# Substitutions in a helical minibinder against an NTF2 family protein

The target is a nuclear transport factor 2 family protein from Alphaproteobacteria, and the sequence used here may be a single domain of it. The site lies mainly on its β-strands, with a few loop residues at the margins. The binder is a 68-residue minibinder with two helices.

Target sequence: MLAALAVAAPAPAAPGRVREAEAFMAAYAQDLRSGDRAAIAGRYDRRGAWRVGNGEKSFSGWQDIRARYQGPAWSPPSSFAWRELSFEPVGEGVVVAGLFDWGVGAGKPVLTFSYSALLVRRGGALRIRLEDESGPAKPRAPER

Starting binder: SYREQLLNFYSIFLGHYKDVVKSLKEQEKQAKKNGGFTKKEQALYNQYEDIKGLLEEALKSLEEKINA

Modelled complex:
């Protein structure tokens, strides 16, 4: 009897998944800076994704996600950067939280938003399954 | 501070978890009123269940790190 043994190893350890998520976020930022609408939409799970905040609290199917980014109502930012990203491995996925800066044109103030996401593994790649984009949250500070 | 960043992260993620749970409860209620899930509704419910365990694990992991 080959118990292959009930020792089937899980996916790479958590540090490797954090590095993978860091690379994912960097690539996502590059897609946003370049305005590559198809690549941006491709960062989402093909089974669809929950998007909350900024007026949405609903599940979006793949066709709806593509339509959002490739349609006339959405425009890429004039500049983009992640700030203060934190990563928490969970199962084979990663929770991401932080801020992003979104430019709206030369000489105009950069807009800063809070960001969080659950990245899941699909076919060997990370994809966005849950995403929230909202103005910066006011955290409840511990009493001193 | 790192502590403030972790508490902010926890607060945001907990809010998302609560919204997902609320949405699941509303979809269940609607299905019961309509005699069960349609095929589309069942697919959406399954997608909630697909991420529920990860959301719960993420919240537990964050609580453990904050309290360590």

Every structure and binding outcome here comes from modeling, and none is measured.

In the starting model, binder helix 2 runs from target Phe59 and Arg47, past Arg129 and Leu130, to Val90 and Glu88. Helix 1 contributes Phe13, which rests on target Leu130. Each variant is built on and compared with the baseline, the best design so far, which is initially the starting binder.

## 1. p.Arg3Leu + p.Leu7Gln

For the p.Arg3Leu + p.Leu7Gln variant, predicted binding affinity declines. Binder Arg3 and Leu7, both in helix 1, have no consistent contact with the target, and the variant cannot be placed with confidence. Contacts therefore do not explain the loss, and neither substitution can be singled out. Both are dropped.

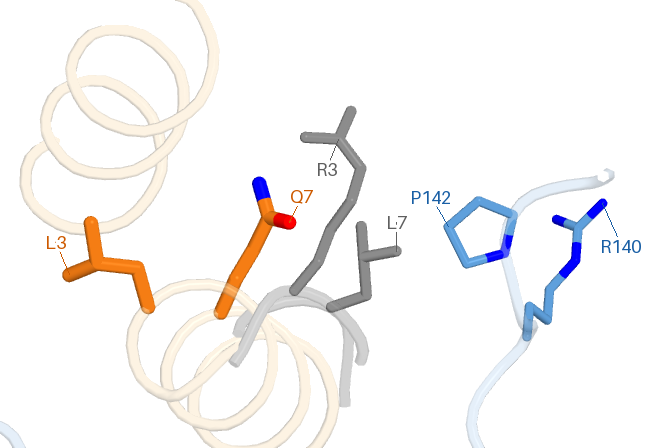
The p.Arg3Leu + p.Leu7Gln variant laid onto the baseline pose, with old side chains in gray, new ones in orange, and target Arg140 and Pro142 in blue. Dashes in these pictures mark polar contacts in a single prediction; only those that persist from model to model count as bonds in the text.

## 2. p.Phe13Ala

Binding with p.Phe13Ala is predicted to worsen. Binder Phe13 supplies helix 1's hydrophobic contact with target Leu130, and with alanine there the model finds no reliable pose. A methyl group probably cannot cover the surface that the aromatic ring does. The baseline keeps Phe13.

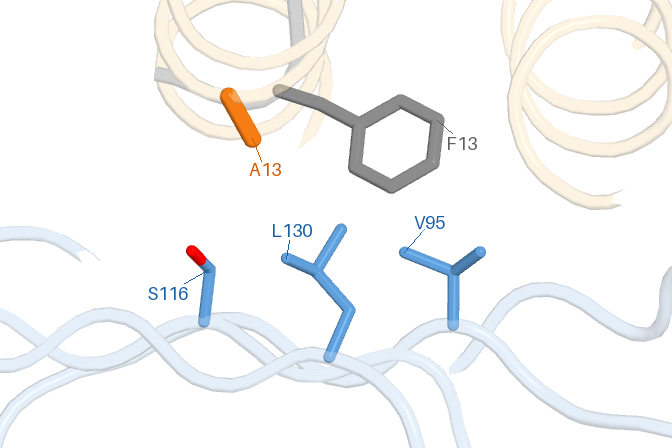
The p.Phe13Ala variant laid onto the baseline pose, near target Val95, Ser116 and Leu130.

## 3. p.Ile51Lys + p.Lys65Tyr

A first look at p.Ile51Lys + p.Lys65Tyr: it seems to hurt modeled binding. In baseline helix 2, Ile51 lies against target Arg129 and Lys65 forms a salt bridge with target Glu88. The variant's placement is uncertain. Lysine at 51 would bring positive charge beside an arginine, while tyrosine at 65 gives up the charge that pairs with the glutamate. Either could be responsible, and neither is kept.

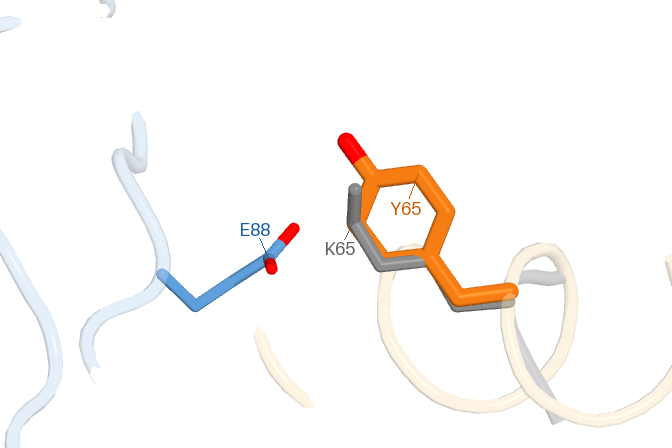
The p.Lys65Tyr substitution beside target Glu88, with the variant laid onto the baseline pose.

## 4. p.Ala58Trp

Introduce p.Ala58Trp and the prediction is a decline in binding. Binder Ala58, in helix 2, sits against target Val90, whereas the tryptophan variant has no dependable pose. The helix may pass too close to the valine to make room for an indole ring. Ala58 stays.

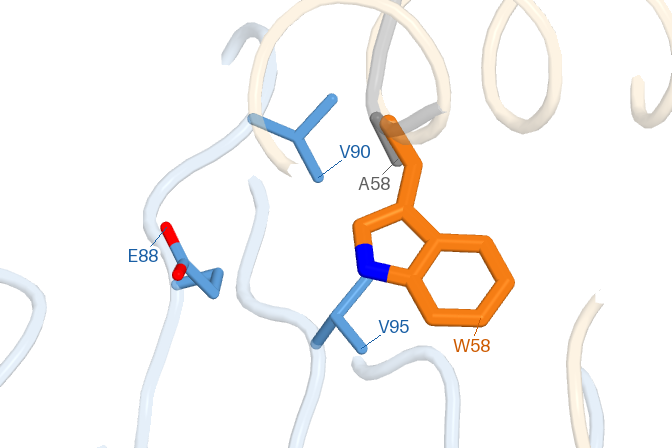
The p.Ala58Trp substitution with target Glu88, Val90 and Val95.

## 5. p.Leu55Ala

Variant p.Leu55Ala is predicted to be affinity-lowering. Binder Leu55 reaches from helix 2 to target Leu130, and shortening it leaves the binding mode unresolved. Together with variant 2, this suggests that Leu130 needs substantial hydrophobic cover from both helices. The baseline is unchanged.

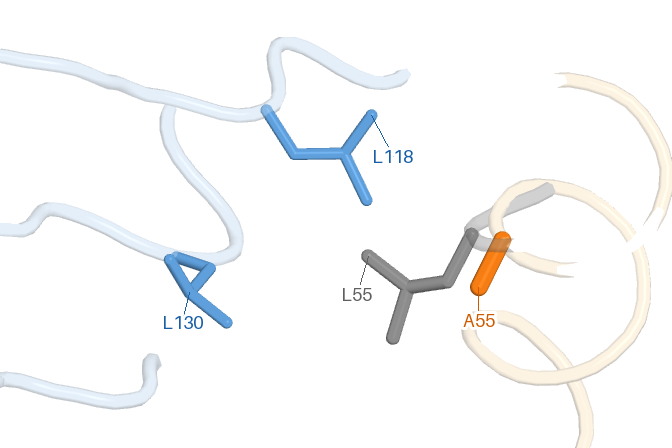
The p.Leu55Ala substitution with target Leu118 and Leu130.

## 6. p.Leu44Tyr + p.Ile51Ala

Applied to this binder, p.Leu44Tyr + p.Ile51Ala is predicted to be strongly beneficial for binding. Binder Leu44 in helix 2 makes only a nonpolar contact with target Phe59. Tyrosine keeps that contact and adds a hydrogen bond to the Phe59 backbone. At position 51, alanine gives up the isoleucine's contact with target Arg129 and has no regular partner.

The pose also shifts. In helix 1, binder Tyr2 now lies against target Glu88 and hydrogen-bonds to it, and Gln5 meets target Ser86. In helix 2, Gln47 stops packing against target Arg129 and Glu57 leaves target Val90. The gain may owe much to this reseating, and this variant alone cannot divide the credit between its substitutions. It becomes the baseline.

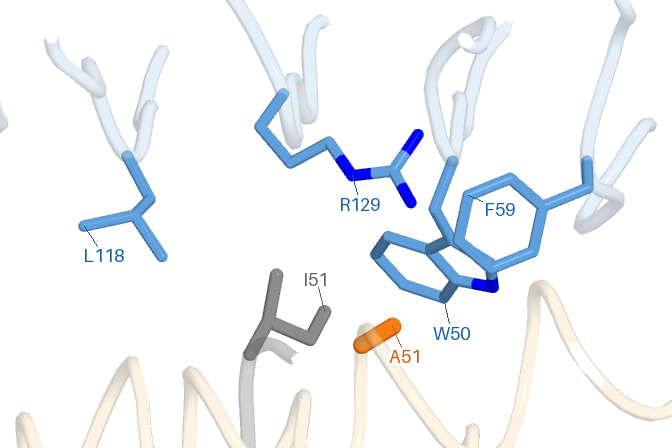
The p.Ile51Ala substitution with target Trp50, Phe59, Leu118 and Arg129.

## 7. p.Ser61Asp

For the p.Ser61Asp variant, predicted affinity holds steady. Binder Ser61 in helix 2 now rests on target Val90. Aspartate preserves this and adds a hydrogen bond to the backbone of target Gly91, while binder Leu54 gains contact with target Leu118. The cost of drawing a carboxylate away from water may offset these additions. The baseline retains serine.

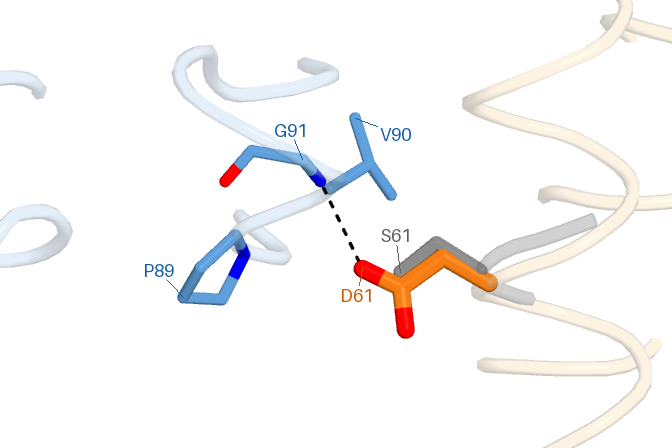
The p.Ser61Asp substitution with target Pro89, Val90 and Gly91.

## 8. p.Tyr44Asn

Binding with p.Tyr44Asn is predicted to hold. Binder Tyr44 both packs against target Phe59 and hydrogen-bonds to its backbone, while the shorter asparagine only grazes that residue. Losing so much contact for so little change suggests that, with Ala51 present, the interface does not depend on position 44. Tyr44 remains in the baseline.

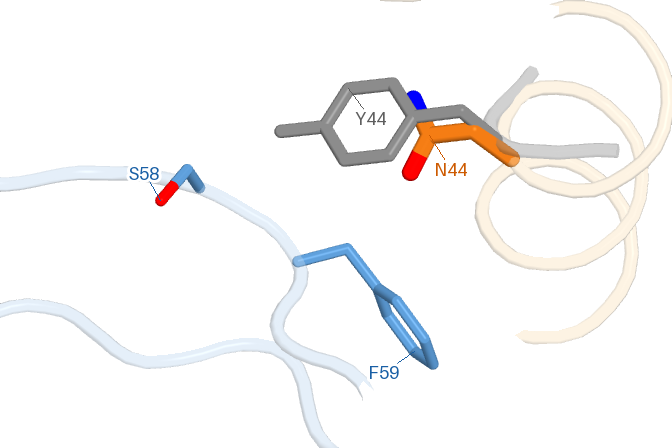
The p.Tyr44Asn substitution with target Ser58 and Phe59.

## 9. p.Tyr44Leu

A first look at p.Tyr44Leu: it seems binding-neutral in the model. Restoring the original leucine keeps the packing against target Phe59 and removes the backbone hydrogen bond, which again appears dispensable. This variant differs from the starting binder only by Ala51, so that substitution is apparently enough for the predicted gain of variant 6. The baseline continues with Tyr44 and Ala51.

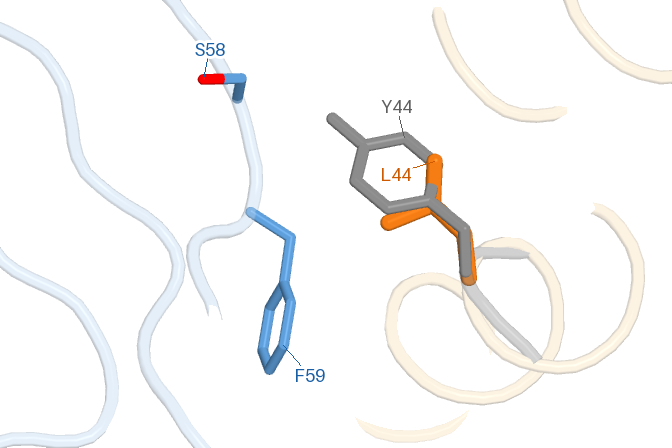
The p.Tyr44Leu substitution with target Ser58 and Phe59.

## 10. p.Ala51Ile

Introduce p.Ala51Ile and the result is a predicted improvement in binding. Binder Ala51 makes no lasting contact, but the restored isoleucine nestles against target Trp50, Phe59 and Arg129. A branched hydrocarbon suits these aromatic rings and the aliphatic stem of the arginine.

In the starting pose, the same isoleucine reaches only Arg129. Its value thus seems to depend on how the binder is seated: alanine is favored alongside Leu44, and isoleucine alongside Tyr44. This variant becomes the baseline.

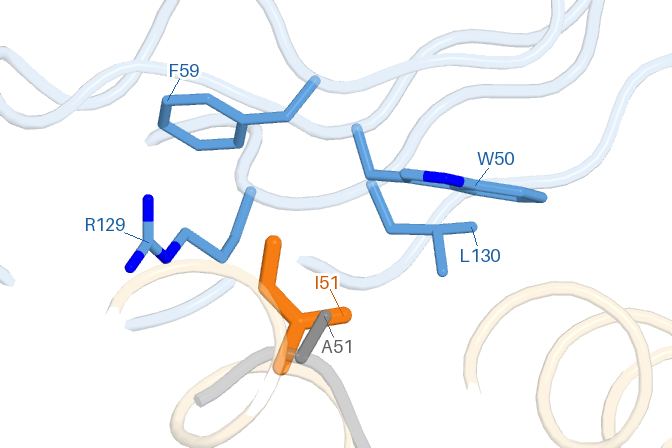
The p.Ala51Ile substitution with target Trp50, Phe59, Arg129 and Leu130.

## 11. p.Lys65Arg

Variant p.Lys65Arg is predicted to be affinity-preserving. Near the end of helix 2, binder Lys65 forms a salt bridge with target Glu88 and a hydrogen bond to the backbone of target Pro89. Arginine reproduces both, so either long, positively charged side chain appears to serve. Lysine is retained.

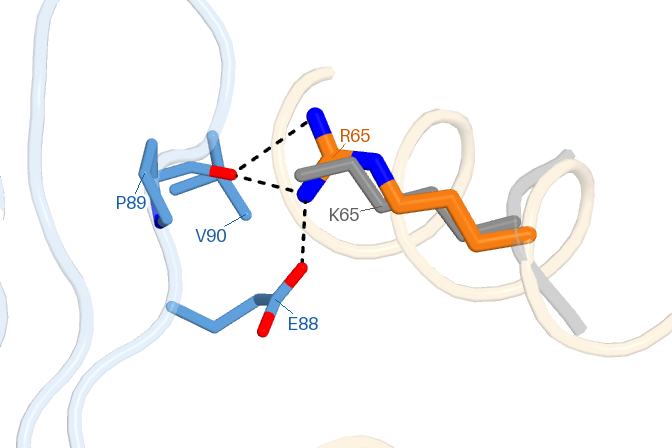
The p.Lys65Arg substitution with target Glu88, Pro89 and Val90.

## 12. p.Ile12Arg + p.Leu54Ala

Applied to the baseline, p.Ile12Arg + p.Leu54Ala is predicted to be strongly detrimental to binding. Binder Ile12 in helix 1 only brushes target Ala97 and Ser116, and Leu54 in helix 2 has similarly light contact with target Leu118, Val120 and Arg129. The variant yields no trustworthy pose.

Such faint contacts hardly account for so large a loss. Arginine may put a bulky charge where there is little room, or alanine may expose the edge of the hydrophobic patch. The effects cannot be separated, and both substitutions are discarded.

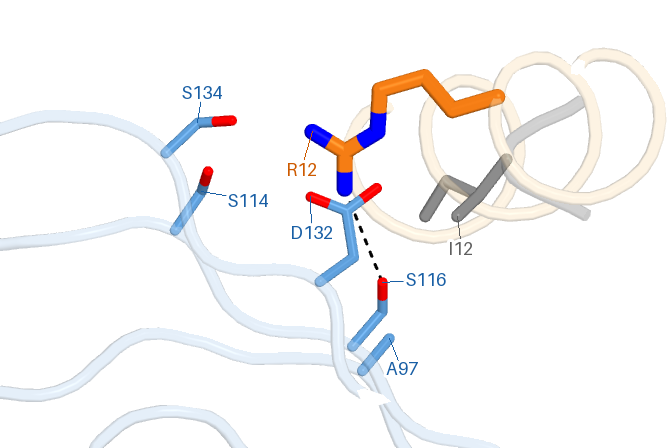
The p.Ile12Arg substitution with target Ala97, Ser114, Ser116, Asp132 and Ser134.

## 13. p.Ser1His + p.Ala58Gly

For the p.Ser1His + p.Ala58Gly variant, predicted affinity declines sharply. Binder Ser1, at the N-terminus, has no settled target contact, while Ala58 rests on target Val90. The model cannot position the variant with assurance. Glycine is the likelier cause, since it removes the contacting methyl group and tends to destabilize helices, but the histidine cannot be excluded. Neither is carried forward.

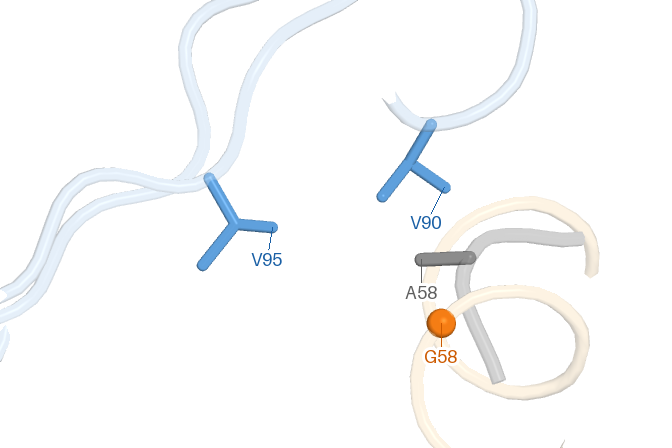
The p.Ala58Gly substitution with target Val90 and Val95.

## 14. p.Phe9Tyr

Binding with p.Phe9Tyr is predicted to worsen greatly. Binder Phe9 in helix 1 lies across target Ser86, Phe87, Glu88, Val95, Val96 and Ala97. Tyrosine is modeled further along the sheet, against Glu84, Ala97, Gly98 and Leu99, with a hydrogen bond to Glu84. Binder Gln5 also loses target Ser86.

The original spot probably has no room or partner for a hydroxyl, and the new hydrogen bond does not appear to repay the lost fit. Phe9 stays.

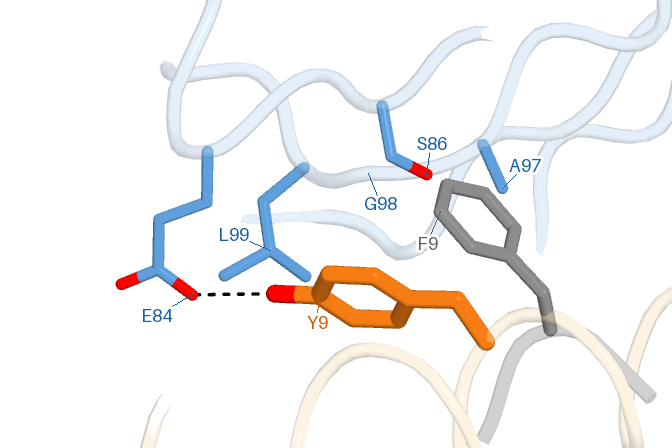
The p.Phe9Tyr substitution, with the baseline binder laid onto the new pose near target Glu84, Ser86, Ala97, Gly98 and Leu99.

## 15. p.Gln47Tyr + p.Ala58Leu

A first look at p.Gln47Tyr + p.Ala58Leu: it seems to hurt modeled binding. Binder Gln47 in helix 2 lies against target Phe59 and hydrogen-bonds to target Arg129, and tyrosine keeps only the Phe59 contact. Leucine at 58 extends beyond target Val90 to Val95 and Leu118, so the variant falls behind despite wider hydrophobic contact.

The lost hydrogen bond could be responsible, as could crowding at 58, which would fit the tryptophan result. The baseline takes neither substitution.

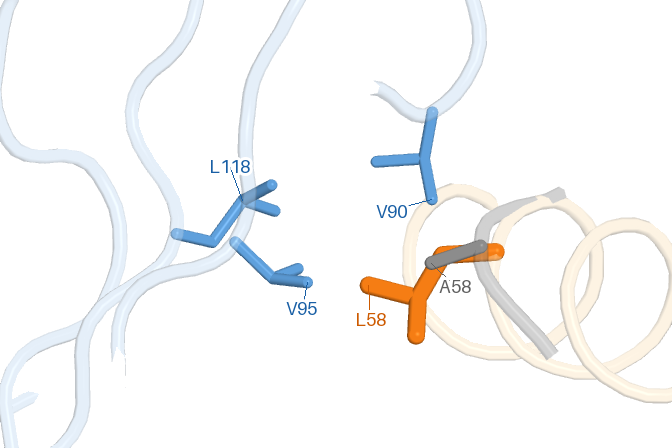
The p.Ala58Leu substitution with target Val90, Val95 and Leu118.

## 16. p.Ser1Ala

Introduce p.Ser1Ala and there is no appreciable shift in predicted binding. Neither serine nor alanine at the binder's N-terminus holds a contact with the target. This tolerance is consistent with glycine causing the loss in variant 13, although it does not test histidine. Ser1 is kept.

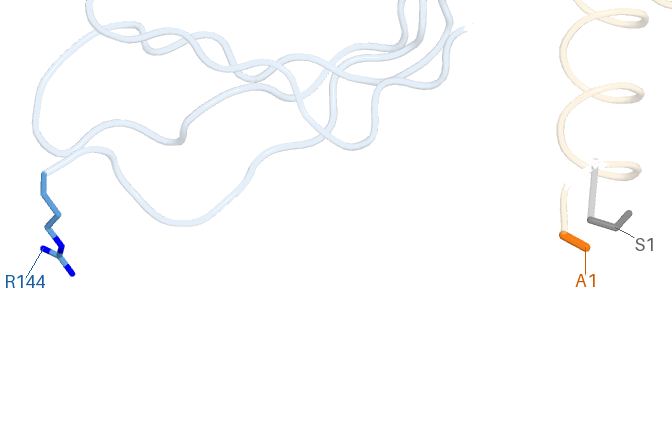
The p.Ser1Ala substitution with target Arg144.

## 17. p.Tyr48Thr

Variant p.Tyr48Thr is predicted to be affinity-preserving. Binder Tyr48 in helix 2 packs against target Trp50 and Phe59 and hydrogen-bonds to the Phe59 backbone. Threonine retains only the Trp50 contact.

The surroundings adjust: binder His16 and Asp19 leave Trp50, binder Ser23 meets it, and binder Tyr44 gains a hydrogen bond to target Asp64. These new contacts may compensate for the missing ring. The baseline keeps Tyr48.

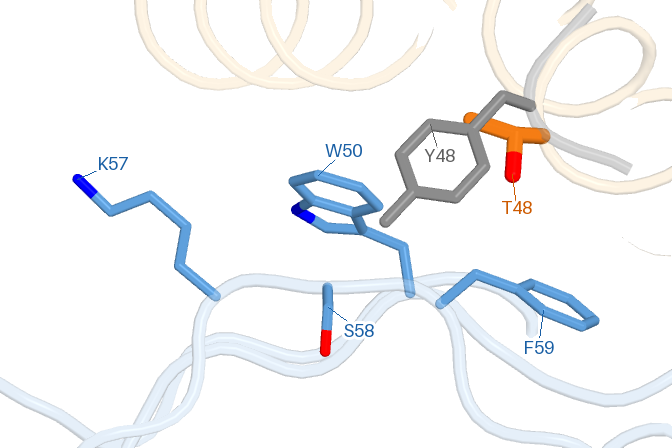
The p.Tyr48Thr substitution with target Trp50, Lys57, Ser58 and Phe59.

## 18. p.Gln5Arg + p.Asp50Glu

Applied to the baseline, p.Gln5Arg + p.Asp50Glu is predicted to be neutral for binding. Binder Gln5 in helix 1 rests on target Ser86, which arginine only skims. In helix 2, glutamate preserves the salt bridges that binder Asp50 makes with target Arg47 and Arg129. These flexible arginines can plausibly accommodate either length of acidic side chain. Neither substitution is adopted.

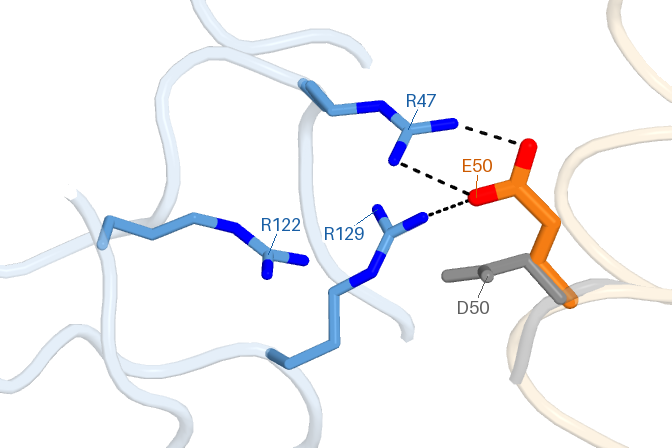
The p.Asp50Glu substitution with target Arg47, Arg122 and Arg129.

## 19. p.Lys65Phe

For the p.Lys65Phe variant, predicted affinity declines steeply. Phenylalanine can replace neither binder Lys65's salt bridge to target Glu88 nor its hydrogen bond to the Pro89 backbone, and no convincing pose emerges. Arginine is tolerated here, while both variants with an aromatic residue fare worse, so a positively charged hydrogen-bond donor seems to be what matters. Lys65 stays.

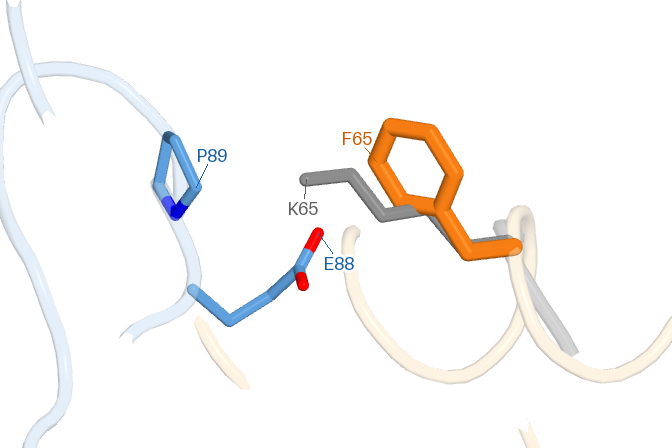
The p.Lys65Phe variant laid onto the baseline pose, beside target Glu88 and Pro89.

## The best design and what the target favors

Variant 10 is the best design overall, with a confidently modeled interface and far better predicted binding than the starting binder.

Final binder: SYREQLLNFYSIFLGHYKDVVKSLKEQEKQAKKNGGFTKKEQAYYNQYEDIKGLLEEALKSLEEKINA

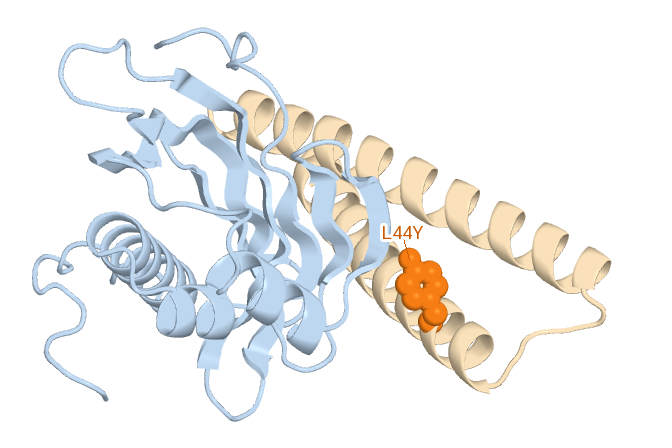
The whole final complex, with the target in pale blue, the binder in pale orange, and the side chain that differs from the start as orange spheres.

Because Ile51 is restored, the only net change is p.Leu44Tyr. It is enough for a large predicted gain with Ile51 present, yet makes little difference alongside Ala51. The tyrosine may help chiefly by favoring a better seating of the whole binder.

The predictions favor hydrophobic side chains fitted closely to the target's strands. In binder helix 1, these are Phe9 over target Ser86 to Glu88 and Val95 to Ala97, and Phe13, which in the final pose covers target Val95, Ser116 and Ala117. In helix 2, they are Leu55 on target Leu130, a small Ala58 against Val90, and Ile51 among Trp50, Phe59 and Arg129, accompanied by Tyr44 on Phe59.

Around this core, the models favor complementary charge: lysine or arginine at binder position 65 for target Glu88. An acid at binder position 50 pairs with target Arg47 and Arg129, though its removal is untested. Binder positions 1, 5, 48 and 61 accept the alternatives tried.

The predictions argue against a hydroxyl on the ring at binder position 9, alanine at 13 or 55, tryptophan at 58, and an aromatic residue at 65. Glycine or leucine at 58, lysine at 51, tyrosine at 47, and changes at 3, 7, 12 and 54 are also suspect, although each appears only in a paired variant.